The target is a glyoxalase/bleomycin resistance protein/dioxygenase: MAISHVQLFSVPVSDQEKAKDFYVETVGFDLLADQPGVHGRWLQVAPKGADTSLVLVDWFPTMPPGSLRGLLLRTDDVDADCARLQERGVAVDGPKNTPWGRQAMFSDPDGNVIGLNQPSASAG

The starting design is a 93-residue helical minibinder: SILDKLKQAAFDYLKYFTGMSDAEIEARIDKHFREFVKTFLNEDGSLKSVEEQKKILRNAARGIGNSSEFEGLELSAEDRTEIKEAAEAALNQ

Folding the sequences together gives this model.
């Protein structure tokens, strides 16, 4: 198999400008692209240096705005991330310990749920 | 035409990836095409340069996975006239 990684995920949003402000200014992602298109506005964000990006979309009728679940982002310091989100007015569920790491969840303005995981530094 | 090719590519993208009906796709393209063609104009209403027009077209094609077809794009006199007319028509709406 020549598949190497997830290139992008689509995140269904209702107001692309409001979503841009949230992911870029509040969460702190880089803006990779923001350009008009014939099919819609191409609005692409990502964590700095990441190979995988998020495209903030409004053109999938079977993905209503706010319907994304199960997206889990790796972080090296979930407690610091949560503190920053809370300072910026984002309600955060967690962080708490799980078998897979220390995890938290927050929602974007449409209700898309974004998970954070700091993997367990288990004994080798 | 160049704009018709781009519309068709956008239609194909939406049909393949979204499951929209043809009518929903056509309505969406009509709305977004009007806003898209306005980007060929400067703030003063004059037409952007040919190189800027090519960049706009390549960027739009990249967003729907057709960037290779537009990478070496050259605009004929007919293409440039079509772009001007589409942009002017959209501005009056």

The site has two parts. One runs from target A33 to W42, with V38 and H39 in a loop between strands. The other is a loop carrying the acidic D58 and the largely nonpolar W59, F60 and P61. Binder helices 1 and 2 touch both parts, while helix 3 meets target Q35 and H39. All structures here are modelled, and every verdict on binding is a prediction drawn from them rather than a measurement.

## Mutant 1

N59->D, in binder helix 3, leaves predicted binding about the same. Asparagine rests against target Q35 and makes a backbone hydrogen bond with it. The similarly sized aspartate keeps the packing but loses the bond, which therefore seems to matter little. The starting design remains the current lead.

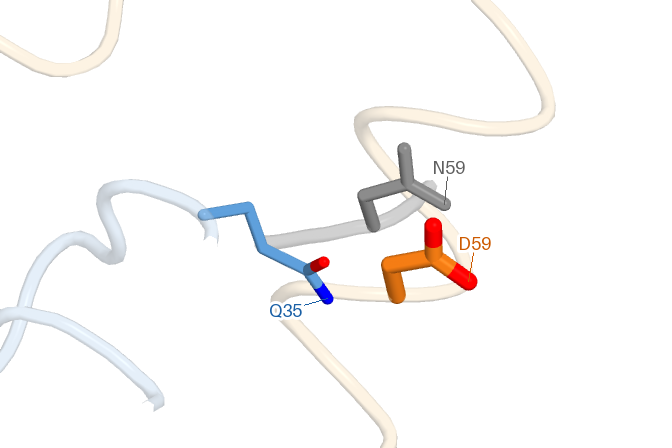
N59->D beside target Q35, with the old side chain gray, the new one orange and the target blue. Each close-up shows one of several predicted models, with close polar atoms joined by dashes; the text goes by what most predictions agree on, which may be fewer bonds.

## Mutant 2

F17->P, I29->E and I64->L together are expected to reduce affinity sharply. In the current lead, F17 contacts target F60, I29 grazes target V38, and I64 meets target H39. The mutant cannot be placed reliably. Proline may disrupt helix 1, and glutamate brings charge near a nonpolar surface, but the effects cannot be separated.

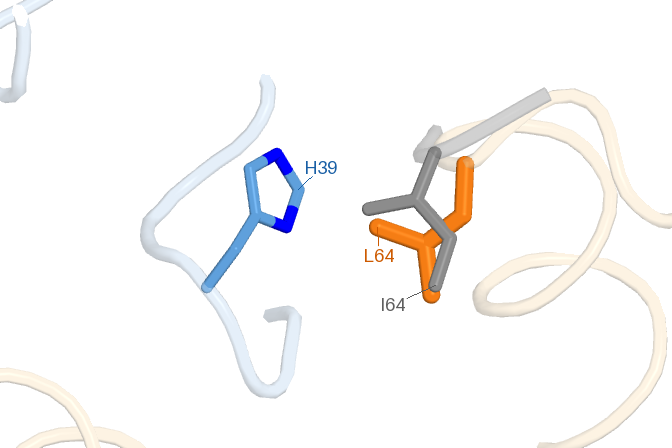
I64->L near target H39, with the mutant overlaid on the lead's pose.

## Mutant 3

K7->M is computed to be roughly neutral and is not kept. Both side chains only brush target V38 from helix 1, so removing the charge gains no real packing. Binder F33 also loses its contact with that valine, at no evident cost.

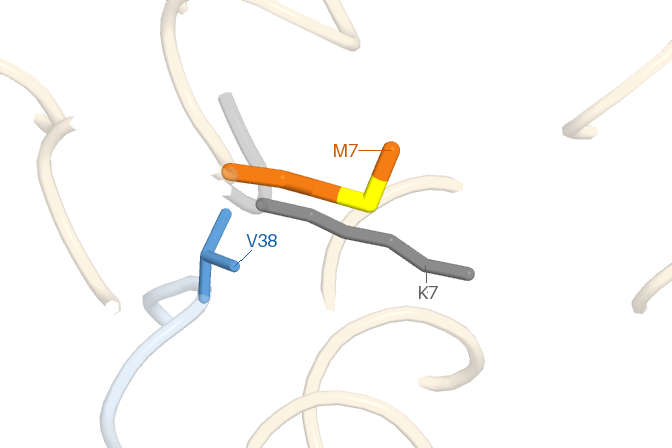
K7->M beside target V38.

## Mutant 4

With F17->L, R28->Q and F33->Y, the modelled interaction hardly changes, and the current lead stands. Leucine still covers target F60, and tyrosine target V38. In helix 2, Q28 preserves arginine's hydrogen bond to the target H39 backbone and its packing against W59, but trades the salt bridge with target D58 for a hydrogen bond.

That aspartate gains a salt bridge from binder K31 and a hydrogen bond from binder H32, which may compensate. Meanwhile, binder Y13 and H32 lose contact with target W59 and H39, respectively.

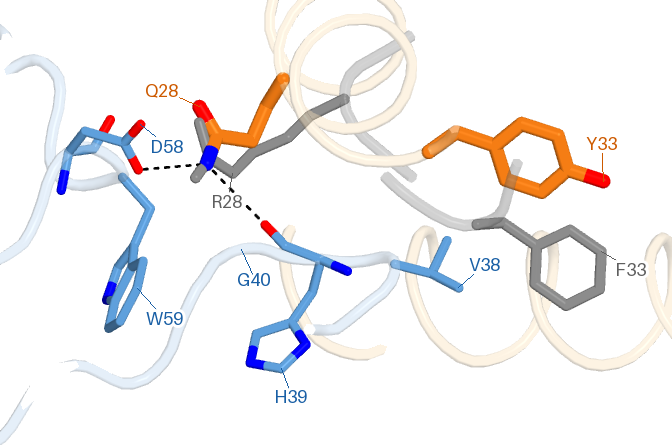
R28->Q and F33->Y among target V38, H39, D58 and W59.

## Mutant 5

M20->G, F36->Q and T39->D give a much poorer predicted binder. The current lead lays loop residue M20 against target W59 and P61, while F36 and T39 in helix 2 cover target P36 to V38. The mutant's position is uncertain, plausibly because it sheds nonpolar surface at both parts of the site.

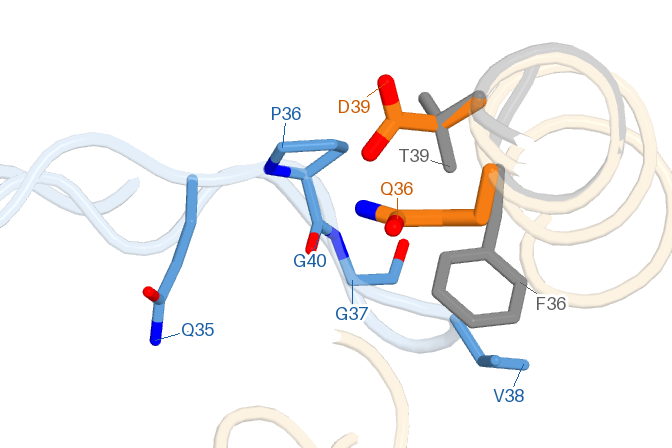
F36->Q and T39->D overlaid on the lead's pose, near target P36, G37 and V38.

## Mutant 6

H32->S is predicted to weaken binding. From helix 2, the histidine lies across target V38, H39 and G40. With serine, no dependable binding arrangement emerges, suggesting that this small side chain cannot replace the ring's packing.

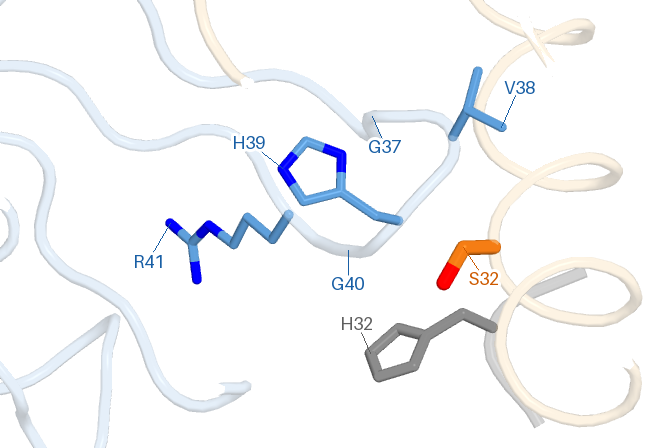
H32->S beside target V38, H39 and G40.

## Mutant 7

G63->R is expected to enhance affinity. Glycine, in helix 3, scarcely reaches target H39 and W42, whereas arginine hydrogen-bonds to target Q35 and lies against W42. A long side chain with a flat, positive tip suits an amide and an aromatic ring. This apparently outweighs the packing lost by binder A10 and H32 on target H39, and by binder Y13 on target W59. This mutant becomes the current lead.

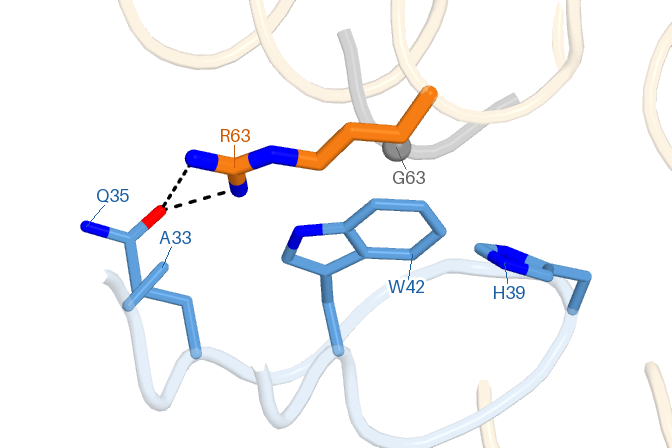
G63->R with target Q35, H39 and W42.

## Mutant 8

The combination K7->R, F36->K and R63->Q is computed to be highly unfavorable. Its contacts cannot be read with confidence. Binder K7 only skims target V38, so the other substitutions are likelier causes: lysine puts charge where F36 covers target G37 and V38, and glutamine may not span target Q35 and W42 as arginine does.

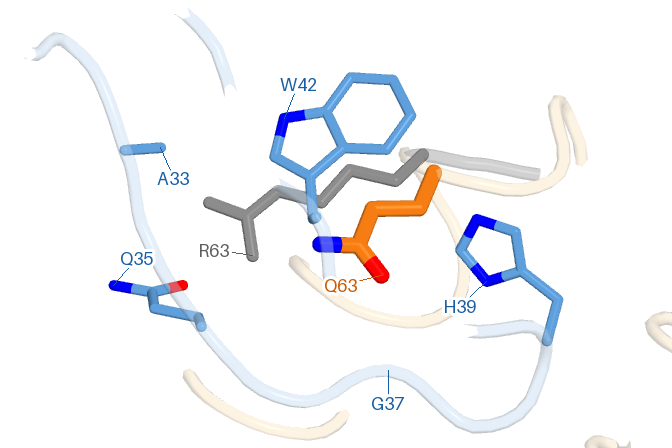
R63->Q overlaid on the lead's pose, near target Q35 and W42.

## Mutant 9

With A10->N, R28->A and I29->W, the modelled interaction gets far weaker, and the binder's placement becomes unreliable. Alanine cannot reproduce the bonds from R28 to target D58 and the H39 backbone. Binder A10 and I29 both lie by target V38, where larger replacements may crowd the loop.

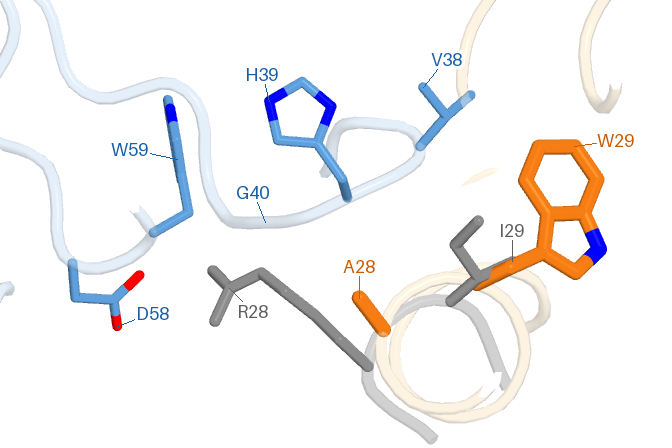
R28->A and I29->W with target V38, H39, D58 and W59.

## Mutant 10

Y16->R, T18->A and E35->D yield a much better predicted binder, and all three carry forward. In helix 1, neither residue at position 16 holds a steady target contact, and A18 keeps only target F60 where threonine also touches W59 and P61. Binder D35 meets target P36 just as glutamate does. Binder I29 now settles against target V38, but the contacts do not explain so large a gain.

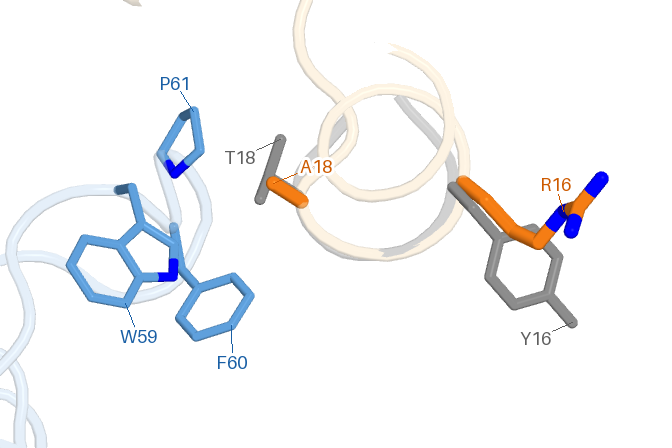
T18->A and Y16->R, shown with target W59, F60 and P61.

## Mutant 11

I25->A, F33->Y and A77->G are predicted to strengthen binding, making this the current lead. Binder positions 25 (helix 2) and 77 (helix 4) have no lasting target contact before or after, and Y33 gains only a light touch on target V38. The benefit may be indirect, through the seating of helix 1: binder Y13 and A18 gain packing against target W59, and binder F17 against target F60.

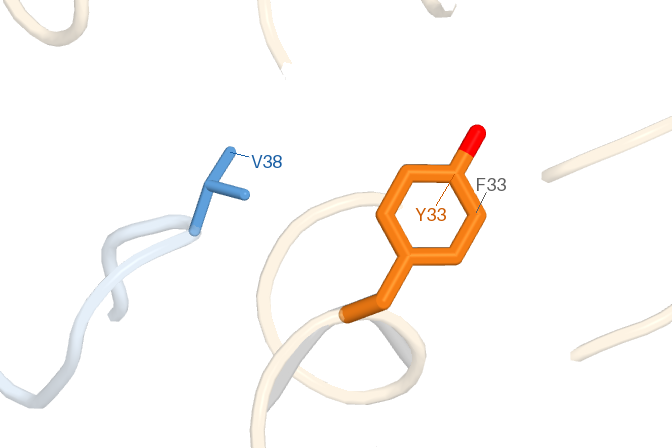
F33->Y beside target V38.

## Mutant 12

R63->S is expected to reduce affinity greatly. Serine still touches target W42 but loses the hydrogen bond to target Q35. As a lone substitution, it isolates arginine's value and suggests that simply contacting the tryptophan is not enough.

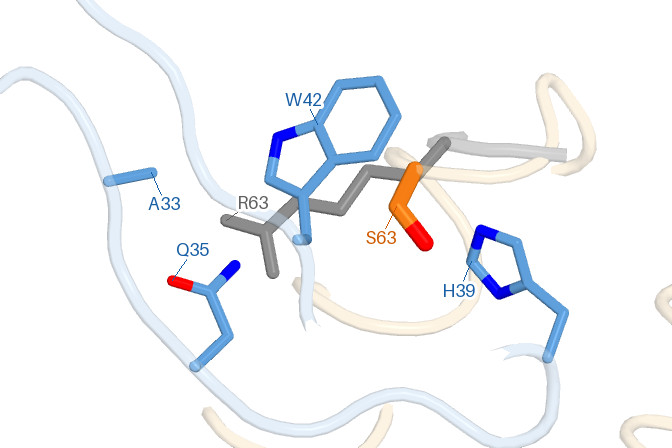
R63->S with target Q35 and W42.

## Mutant 13

L14->K, A18->K and D35->N are computed to be strongly unfavorable. In the current lead, L14 meets target H39 and W59, A18 meets target W59 and F60, and D35 meets target P36. The mutant has no trustworthy bound model. Burying two lysines against aromatic rings is probably costly, though the asparagine may also contribute.

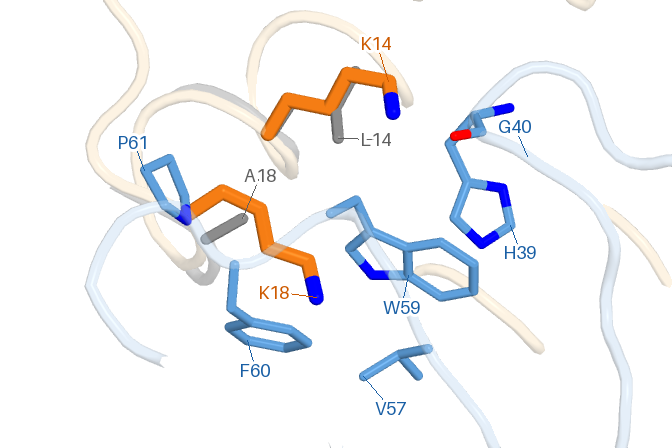
A18->K and L14->K overlaid on the lead's pose, near target H39, W59 and F60.

## Mutant 14

After Y13->Q, A18->T and H32->N, the modelled interaction gets much weaker. Binder Y13 packs against target H39 and W59 and hydrogen-bonds to the latter. Glutamine keeps none of this, and binder L14 also loses target W59. T18 and N32 retain their predecessors' contacts, so the missing tyrosine is the likeliest cause.

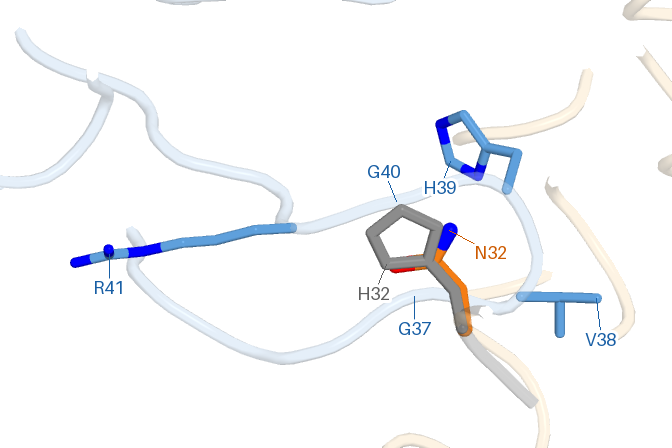
H32->N beside target H39 and G40.

## Mutant 15

Y33->F, R63->S and T81->A make a far poorer predicted binder. Either ring at binder position 33 only grazes target V38, and position 81 in helix 4 makes no steady contact. S63 again keeps target W42 but loses the bond to Q35. Mutant 12 shows that this substitution alone can cause a large decline.

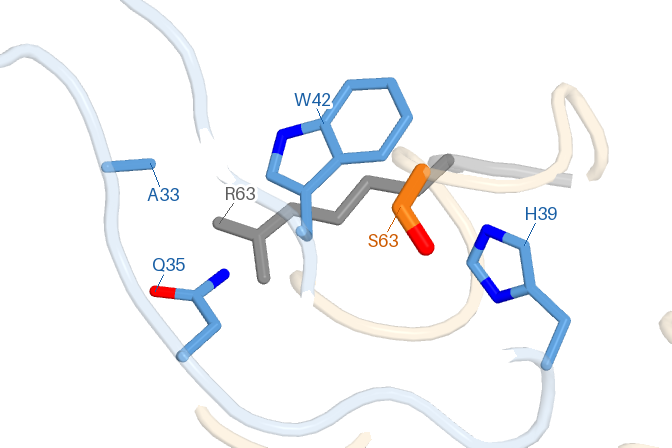
R63->S in this mutant, with target Q35, H39 and W42.

## Mutant 16

L6->A, F17->L and M20->W are predicted to weaken binding severely, leaving the bound geometry in doubt. Alanine shortens a side chain that covers target V38, and tryptophan may be too bulky where methionine fits against target W59 and P61. F17->L, facing target F60, is less suspect because mutant 4 tolerates it, albeit in another background.

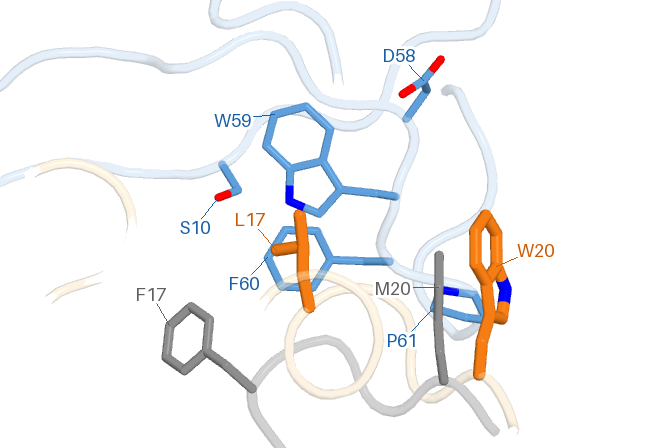
M20->W and F17->L overlaid on the lead's pose, near target W59, F60 and P61.

## Mutant 17

L14->A, Y33->F and D35->L are expected to reduce affinity. A14 loses leucine's contacts with target H39 and W59, and L35 hardly reaches target P36. Binder Y13 and A18 also lose packing on target W59, while binder F33 takes over from I29 against target V38. The pattern suggests that L14 helps seat its helix on the tryptophan.

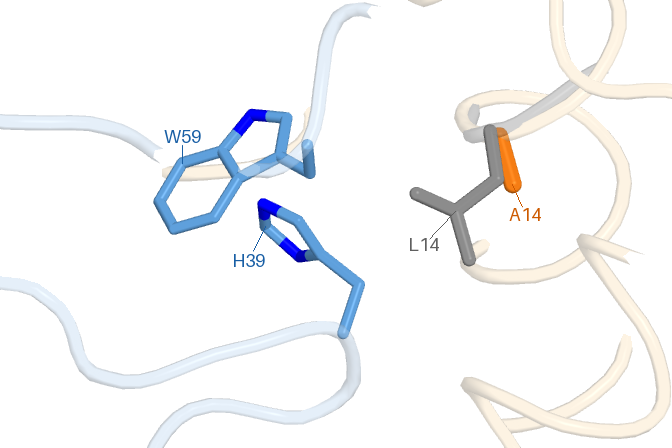
L14->A with target H39 and W59.

## Mutant 18

Y13->M, L14->M and H32->M are computed to be very unfavorable. All three original residues touch target H39; the first two also meet target W59, and the third G40. No convincing complex is obtained. Flexible methionines probably cannot reproduce these shapes, and they lack tyrosine's hydroxyl.

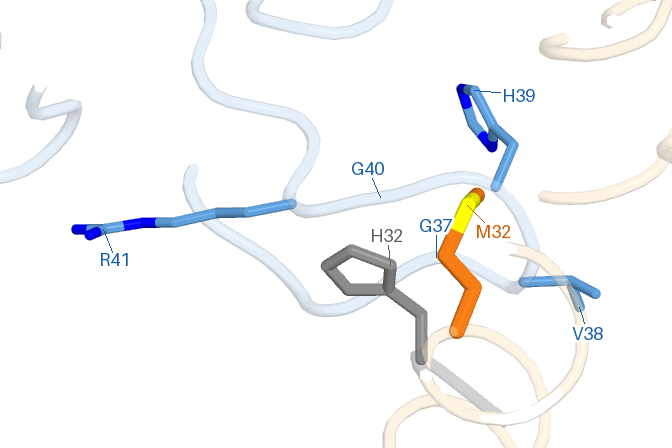
H32->M overlaid on the lead's pose, near target H39 and G40.

## The final design

Mutant 11 is the best overall, a far better predicted binder than the start, with a confidently modelled interface. It carries Y16->R, T18->A, I25->A, F33->Y, E35->D, G63->R and A77->G.

Its sequence is: SILDKLKQAAFDYLKRFAGMSDAEAEARIDKHYRDFVKTFLNEDGSLKSVEEQKKILRNAARRIGNSSEFEGLELSGEDRTEIKEAAEAALNQ

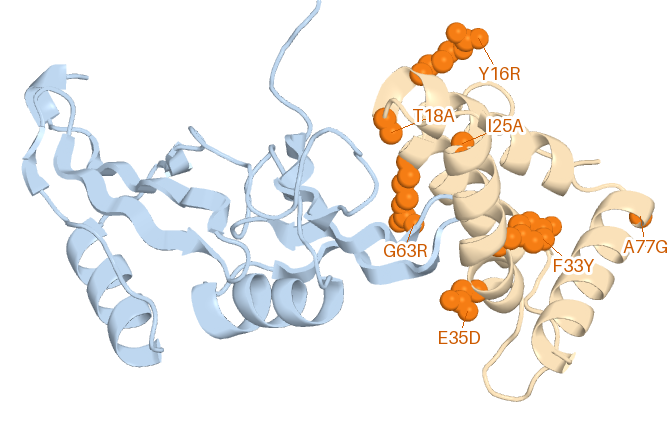
The final complex, with the target pale blue, the binder pale orange and side chains that differ from the start as orange spheres.

The predictions favor close, mostly nonpolar packing over target H39 and W59 to P61. The binder supplies this through a hydrogen-bonding aromatic at Y13, leucine at 14, and F17, A18 and M20, with leucine apparently acceptable at 17. Binder L6, A10, I29 and F36 surround target V38, while binder D35 and T39 meet P36. Most of these preferences are inferred from combined substitutions.

Single substitutions give firmer guidance. Binder position 63 favors arginine over glycine or serine, probably because it reaches both target Q35 and W42, and position 32 favors histidine over serine against target H39 and G40. Binder position 28 appears to need a long hydrogen-bond donor for target D58 and the H39 backbone, either arginine or perhaps glutamine.

The predictions argue against charge at binder positions 14, 18 and 36, proline within helix 1, and cutting back the side chains at 13, 14, 32 or 63.